The target is thioredoxin from Bacteroidota.

Target sequence: MDSKQQSFKDIISGDTPVVVDFFAEWCGPCKMMAPILKDFASQMGDRVRVLKIDVDKNPAAAQAYRIQSVPTLVIFQRGEVVWRQSGVVQKKQLEHVVNQLPRTYTQ

Starting minibinder: DKQSREFDKEAKKFIEEQRKKAKEEGKEFESILPFTIIDKKGDEWNVAMVTIRDGNNYYNAYLLVKKQ

In silico complex, binder last:
């Protein structure tokens, strides 16, 4: 029931980091992120939320976060951008960044 | 067999239904946010989120379709 009431701002507003992959279908390197994010999401479990946003289907979001190239990875926590990087990002780097972020008492 | 074309078709239908419902109820259709989530099993889900304004309140309606 809560999923029907949640806005994108609500999605990124919690203590759990949200990792967003801004991509486009025309982007060859973006395809390399898919298996990386699949493994990352599996390994991290409830410690993160992982989303993918197609910049061609969501130009307003791409503009709002100043996405100038794809892929671009952005990590949000409590509604704020806490890290970003253009280009393909390794799983270990994503793990390292998330592990440096403030935590809730449950993780 | 492109699940993306089938999702886009379902999303268009869902969005139009939400526009009509909002108009009939005197509410404002605010925005659409399409995205994909990757769950903790590594499975991808296509999502269409529609935001509707009712006075000072907002709520969302979702279409979620698991990618095969």
């Amino acid at each position: 029931m809560d999923s029907k009431q949640q806005s994108f701002k609500d999605i990124i507003s919690g203590d759990t980091p949200v990792v967003v992959d801004f991509f486009a279908e025309w982007c060859g390197p973006c395809k390399m992120m898919a298996p990386i994010l699949k493994d990352f999401a599996s390994q991290m479990g409830d410690r993160v939320r992982v989303l993918k946003i197609d910049v061609d289907k969501n130009p307003a979001a791409a503009q709002a976060y100043r996405i100038q190239s794809v892929p671009t990875l952005v990590i949000f926590q409590r509604g704020e951008v806490v890290w970003r990087q253009s280009g393909v990002v390794q799983k270990k780097q994503l793990e390292h960044v998330v592990n440096q972020l403030p935590r809730t008492y449950t993780q | 067999d492109k699940q993306s074309r089938e999702f886009d078709k379902e999303a268009k239908k869902f969005i139009e239904e939400q526009r009509k419902k909002a108009k009939e109820e005197g509410k404002e259709f605010e925005s659409i946010l399409p995205f994909t989530i990757i769950d903790k099993k590594g499975d991808e889900w296509n999502v269409a989120m529609v935001t509707i304004r009712d006075g000072n309140n907002y709520y969302n309606a979702y279409l979620l379709v698991k990618k095969q």

Every structure and binding outcome described here comes from computational prediction, and none has been measured.

## Mutant 1: Phe35 to Gly

Does the binder attach better after its Phe35 becomes Gly? No, it is predicted to attach far less well, so the starting design remains the parent sequence.

Phe35, on the binder's first strand, rests against the target's Ile11 and Leu51. With glycine, the binder can no longer be placed reliably. Removing the ring probably empties a hydrophobic contact and loosens the strand.

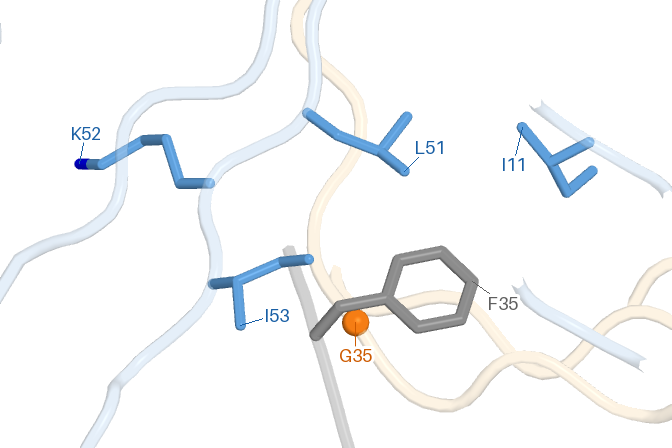
Binder Phe35 to Gly near target Ile11 and Leu51, with the old side chain in gray, the new residue in orange and target residues in blue. In every panel, a dashed line is a polar contact in that particular model; some don't hold up in repeat predictions, and the text doesn't count them.

## Mutant 2: Lys40 to Arg

Which way does changing the binder's Lys40 to Arg shift affinity? Downward, in the prediction, and the change is dropped.

Either residue in this loop touches target Gly45 and forms a salt bridge with target Asp46, so the local contacts don't explain the loss. Elsewhere, binder Leu33 leaves target Phe8 and binder Pro34 loses its backbone hydrogen bond to target Asn58, although other contacts appear.

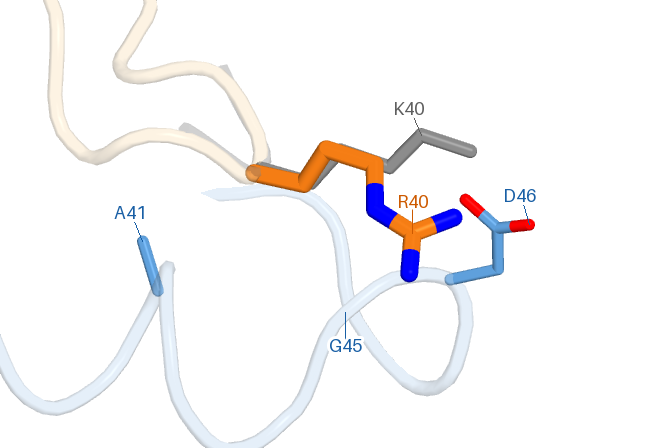
Binder Lys40 to Arg beside target Ala41, Gly45 and Asp46.

## Mutant 3: Asp8 to Asn, Ile38 to Leu, Asn60 to Leu

How do these three binder changes affect the favorability of binding? Computed favorability goes down sharply, and none is kept.

Helix position 8 still only grazes target Lys57, and Leu38 preserves isoleucine's contacts. On the third strand, Leu60 loses asparagine's hydrogen bond to the backbone of target Gln6 and its contact with target Ser7. That makes position 60 a plausible culprit, though the changes can't be separated.

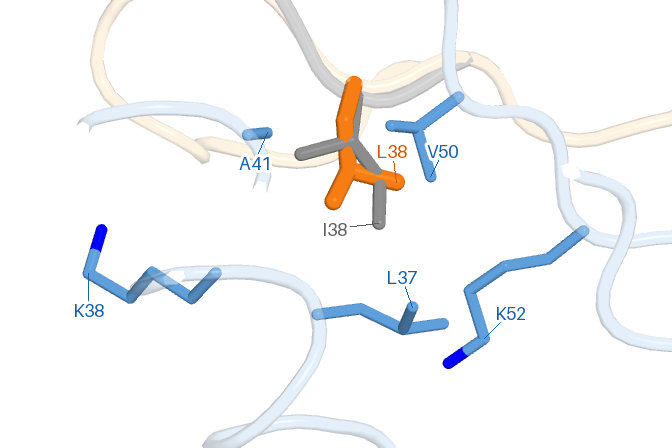
Binder Ile38 to Leu among target Leu37, Ala41, Val50 and Lys52.

## Mutant 4: Met49 to Leu

What happens to predicted affinity when the binder's Met49 becomes Leu? It holds about steady, and the parent sequence keeps methionine.

Met49 reaches from the second strand to the target's Ser7 and Phe8, while leucine reaches only Ser7. Touching Phe8 from this position seems to matter little.

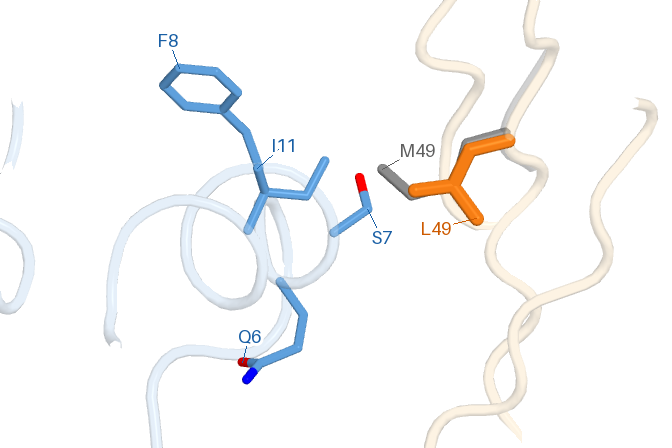
Binder Met49 to Leu near target Ser7, Phe8 and Ile11.

## Mutant 5: Lys2 to Glu, Lys41 to Asn, Asn60 to Asp

Does this trio hurt binding? Yes, it badly hurts modelled binding and is discarded.

In the parent sequence, Lys2 has no lasting target contact, Lys41 just brushes target Ser42, and Asn60 hydrogen bonds to the backbone of target Gln6. The mutant has no dependable bound arrangement. Aspartate lacks asparagine's hydrogen bond donor, which may matter, but all three changes also make the binder more negative.

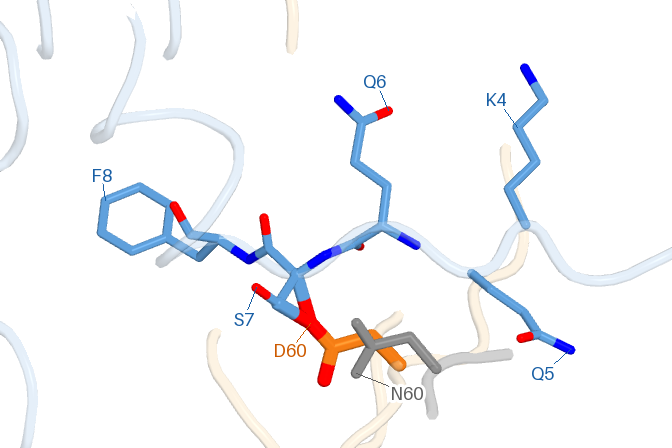
Binder Asn60 to Asp near target Gln6 and Ser7.

## Mutant 6: Ile38 to Ser

Does changing Ile38 to Ser make the binder less effective? Yes, it is expected to bind far less effectively, and isoleucine stays.

This first-strand residue nestles among the target's Leu37, Ala41, Val50 and Lys52, and its backbone pairs with that of Val50. With serine, the binder's placement becomes uncertain. A small polar side chain presumably cannot cover this largely hydrophobic patch.

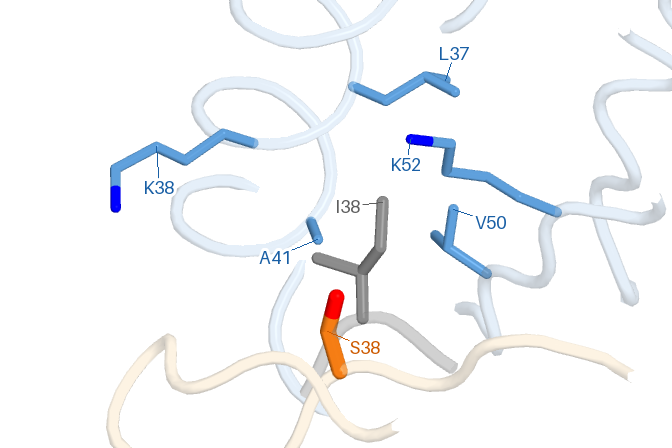
Binder Ile38 to Ser, laid onto the parent's pose, with target Leu37, Ala41 and Val50.

## Mutant 7: Tyr62 to Thr

Does the binder attach better once its Tyr62 becomes Thr? Yes, it is predicted to attach better, and this mutant becomes the parent sequence.

The third-strand tyrosine lies against target Gln6 and hydrogen bonds to its backbone, whereas threonine makes no stable contact. The gains lie elsewhere: binder Tyr58 meets target Gln6, binder Asn60 hydrogen bonds to target Asp10, and binder Ile38 reaches target Lys38. Removing the bulky ring may let its neighbors settle more comfortably.

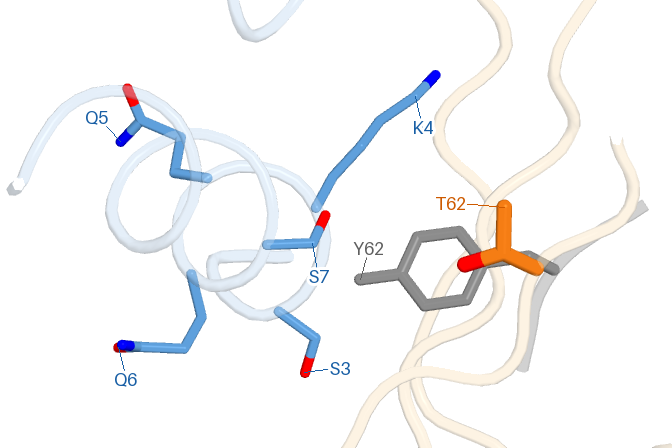
Binder Tyr62 to Thr beside target Lys4, Gln5 and Gln6.

## Mutant 8: Thr36 to Glu, Met49 to Leu, Thr51 to Val

How does the favorability of binding respond to these strand changes? It drops steeply in the prediction, so the parent sequence stands.

Binder Glu36 keeps the backbone pairing with target Lys52, adds a salt bridge to it and touches target Phe23. However, Leu49 largely withdraws from the target's Ser7 and Ile11, and the recently gained contacts of binder Tyr58 and Asn60 disappear. Position 51 still skims target Ser7. The new salt bridge apparently cannot offset the losses, and no single change can be blamed.

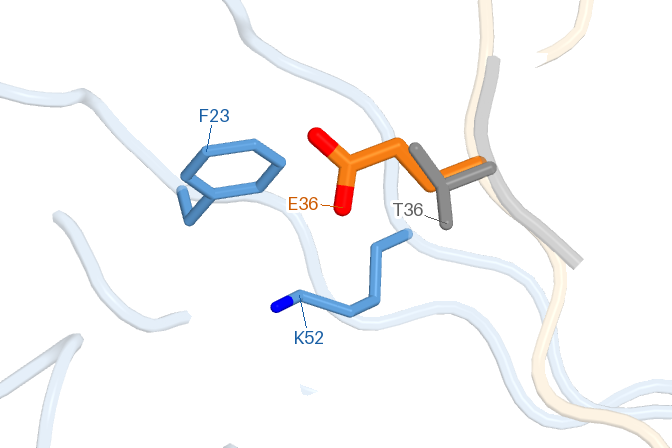
Binder Thr36 to Glu with target Phe23 and Lys52.

## Mutant 9: Asn60 to Ser

How does predicted affinity change when the binder's Asn60 becomes Ser? It falls a long way, and asparagine is retained.

Asn60 now sits against target Ser7 and hydrogen bonds to target Asp10. With serine, no convincing complex emerges. Since this change comes alone, it suggests that polarity is not enough, and that the site needs the reach and bonding geometry of the amide.

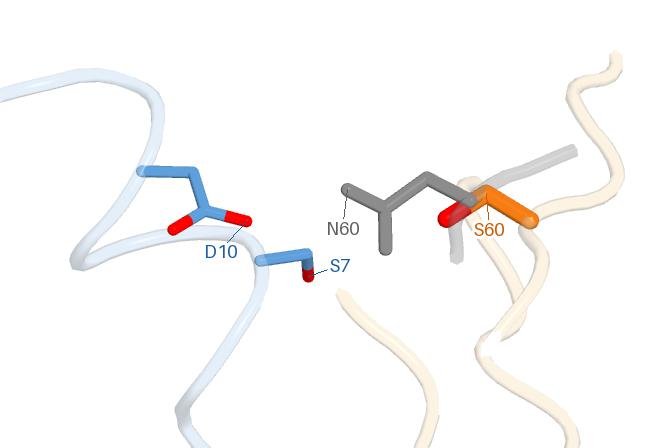
Binder Asn60 to Ser with target Ser7 and Asp10.

## Mutant 10: Ser31 to Asp, Ile38 to Trp, Met49 to Trp

Do an aspartate and two tryptophans hurt binding? Yes, predicted binding suffers greatly, and all three are dropped.

In the parent sequence, Ser31 hydrogen bonds to the backbone of target Lys4, Ile38 fills the patch around target Val50, and Met49 touches the target's Ser7 and Ile11. The mutant cannot be positioned with any certainty. The large rings may crowd the interface, though the added charge could also contribute.

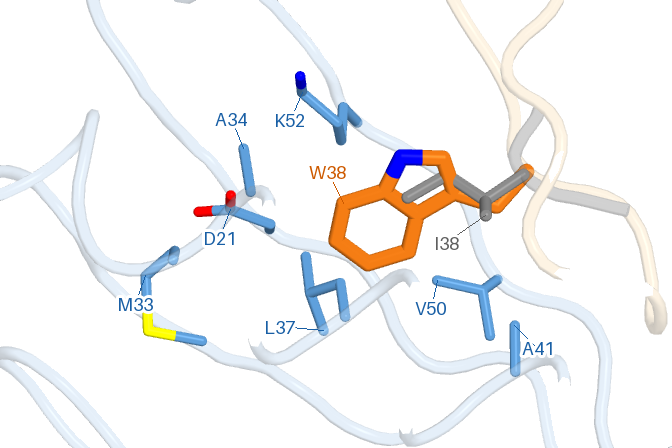
Binder Ile38 to Trp, laid onto the parent's pose, with target Leu37, Ala41, Val50 and Lys52.

## Mutant 11: Leu33 to Phe

Is the binder less effective after Leu33 changes to Phe? No, it is predicted to bind more effectively, and Phe33 joins the parent sequence.

Leucine at this first-strand position contacts the target's Ser7 and Phe8. Phenylalanine keeps both and extends to the target's Ile11, Ile53 and Asn58. The larger ring probably buries more hydrophobic surface, outweighing some lost packing against target Lys38.

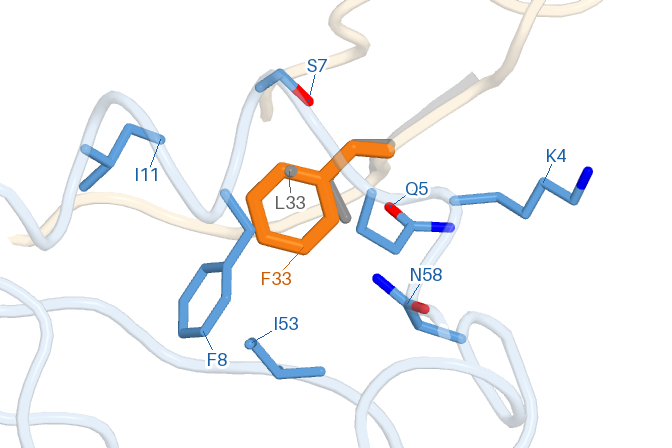
Binder Leu33 to Phe among target Phe8, Ile11, Ile53 and Asn58.

## Mutant 12: Ile32 to Val

Does changing the binder's Ile32 to Val make it attach better? No, modelled attachment is about as before, and the parent sequence is unchanged.

Isoleucine only brushes target Gln5, and valine has no persistent contact. Both suit a strand, so trimming such a peripheral side chain plausibly costs little.

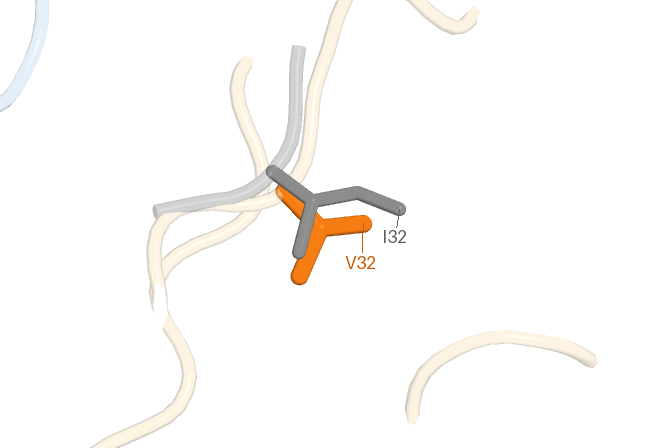
Binder Ile32 to Val, with no target residue near enough to be drawn.

## Mutant 13: Asp8 to Tyr, Gly42 to Glu, Thr51 to Arg

In which direction do these binder changes move affinity? Predicted affinity moves far downward, and none is carried forward.

Tyr8 still touches target Lys57 but gives up aspartate's salt bridge. Glu42 meets the target's Lys38 and Ser42 while bringing negative charge close to target Asp39, and Arg51 makes only glancing contact. The binder shifts, and its Phe33 leaves the target's Ser7 and Ile11. Poorer charge matching may contribute, but no change is tested alone.

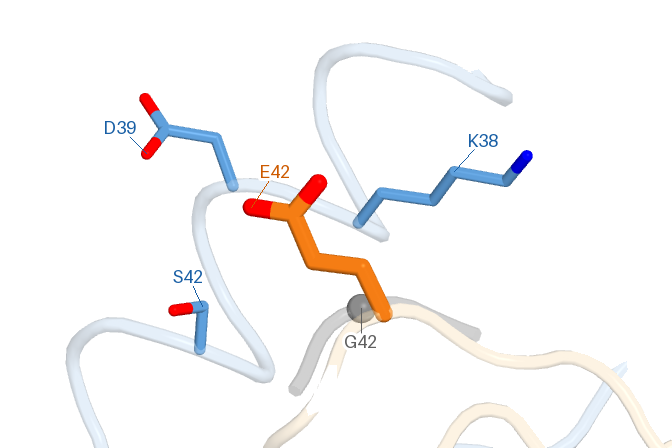
Binder Gly42 to Glu near target Lys38, Asp39 and Ser42.

## Mutant 14: Phe33 to Leu, Pro34 to Ile, Lys67 to Arg

What do these binder changes do to the favorability of binding? Computed favorability goes up, and all three enter the parent sequence.

Leu33 returns to touching just the target's Ser7 and Phe8. Ile34 trades proline's packing against the target's Lys57 and Asn58 for a backbone hydrogen bond to Asn58, while position 67 still has no steady contact. Binder Thr36 gains packing with target Lys52, as do binder Ile38 and Glu44 with target Lys38. Replacing proline may let the strand lie more naturally along the target, though its share of the gain is not isolated.

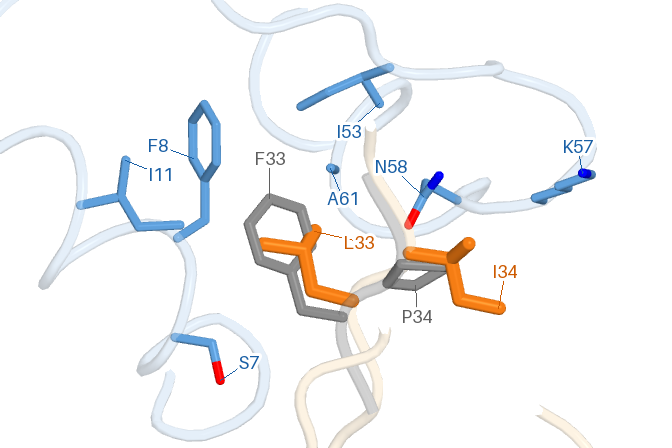
Binder Phe33 to Leu and Pro34 to Ile near target Ser7, Phe8, Lys57 and Asn58.

## Mutant 15: Leu33 to Ser, Lys40 to Arg, Met49 to Gln

What becomes of predicted affinity with this set of binder changes? It falls, and the parent sequence stays.

Ser33 scarcely reaches target Phe8. Arg40 keeps the salt bridge to target Asp46 but loses a backbone hydrogen bond to target Ser42, and Gln49 still meets target Ser7. The whole binder also shifts. Lost hydrophobic contact at position 33 may be responsible, but Arg40 was already unfavorable by itself.

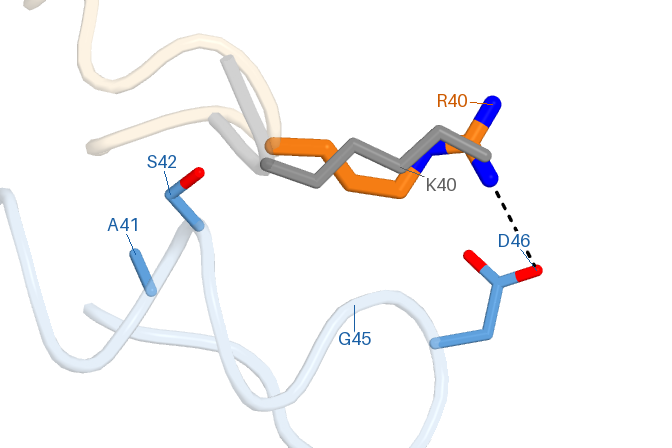
Binder Lys40 to Arg beside target Ser42, Gly45 and Asp46.

## Mutant 16: Lys41 to Asn, Asn60 to Glu, Leu64 to Tyr

Does this combination hurt binding? Yes, computed binding weakens, and the mutant is set aside.

Binder positions 41 and 64 have little or no target contact either way. Glu60 loses asparagine's hydrogen bonds to the target's Ser7 and Asp10, and binder Tyr58 no longer rests on that aspartate. Repulsion between the two acidic side chains is a reasonable guess, though the other changes aren't ruled out.

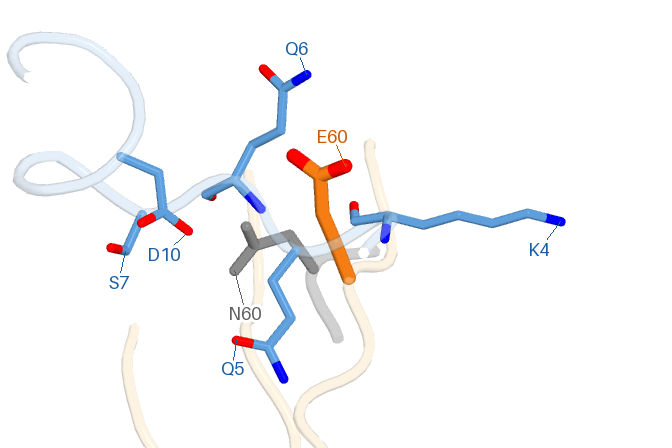
Binder Asn60 to Glu near target Gln6, Ser7 and Asp10.

## Mutant 17: Lys40 to Ser

Does changing Lys40 to Ser leave the binder less effective? No, it is expected to bind about equally well, and the parent sequence keeps lysine.

Serine still touches target Gly45 but loses the salt bridge to target Asp46. The backbone hydrogen bond to target Ser42 now comes from binder Gly42 instead. The salt bridge seems dispensable, perhaps because surrounding water weakens such charge pairs.

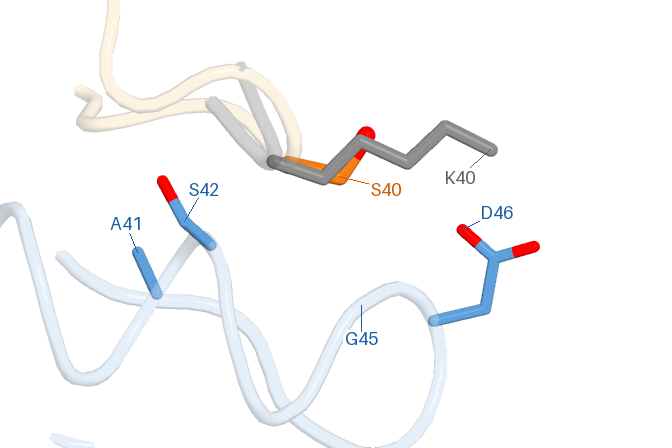
Binder Lys40 to Ser beside target Ser42, Gly45 and Asp46.

## What this target wants

The best design overall is mutant 14, which differs from the start by Pro34 to Ile, Tyr62 to Thr and Lys67 to Arg. It is predicted to bind far better than the starting design, with a confidently modelled interface.

Final sequence: DKQSREFDKEAKKFIEEQRKKAKEEGKEFESILIFTIIDKKGDEWNVAMVTIRDGNNYYNATLLVKRQ

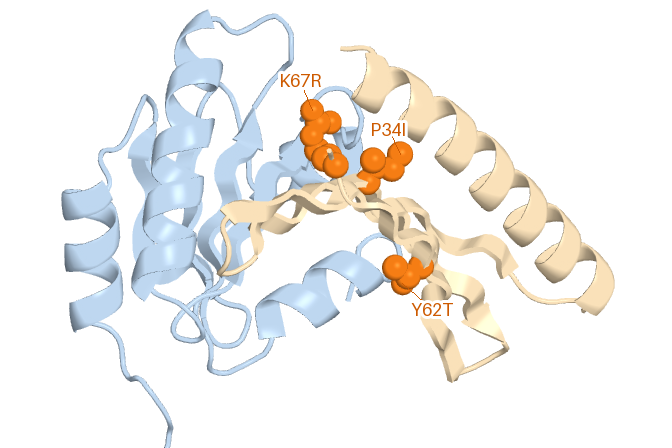
The final complex, with the target in pale blue, the binder in pale orange and side chains that differ from the start as orange spheres.

The predictions favor a binder strand whose backbone pairs with the target's Lys52 and Val50 through positions 36 and 38. Along it they favor hydrophobic side chains: Phe35 against target Ile11 and Leu51, Ile38 against target Leu37 and Ala41, and Leu or Phe at 33 against target Phe8. Isoleucine in place of Pro34 belongs to a favorable combination.

On the binder's third strand, they favor Asn60 hydrogen bonding to the target's Ser7 and Asp10, with Tyr58 alongside and threonine rather than tyrosine at 62. There is more freedom at binder positions 32, 40 and 49, which tolerate Val, Ser and Leu respectively.

They disfavor glycine at 35, serine at 38 and arginine at 40. Every mutant replacing Asn60 also fares worse, as do combinations that put tryptophans at 38 and 49 or an acidic side chain near target Asp39.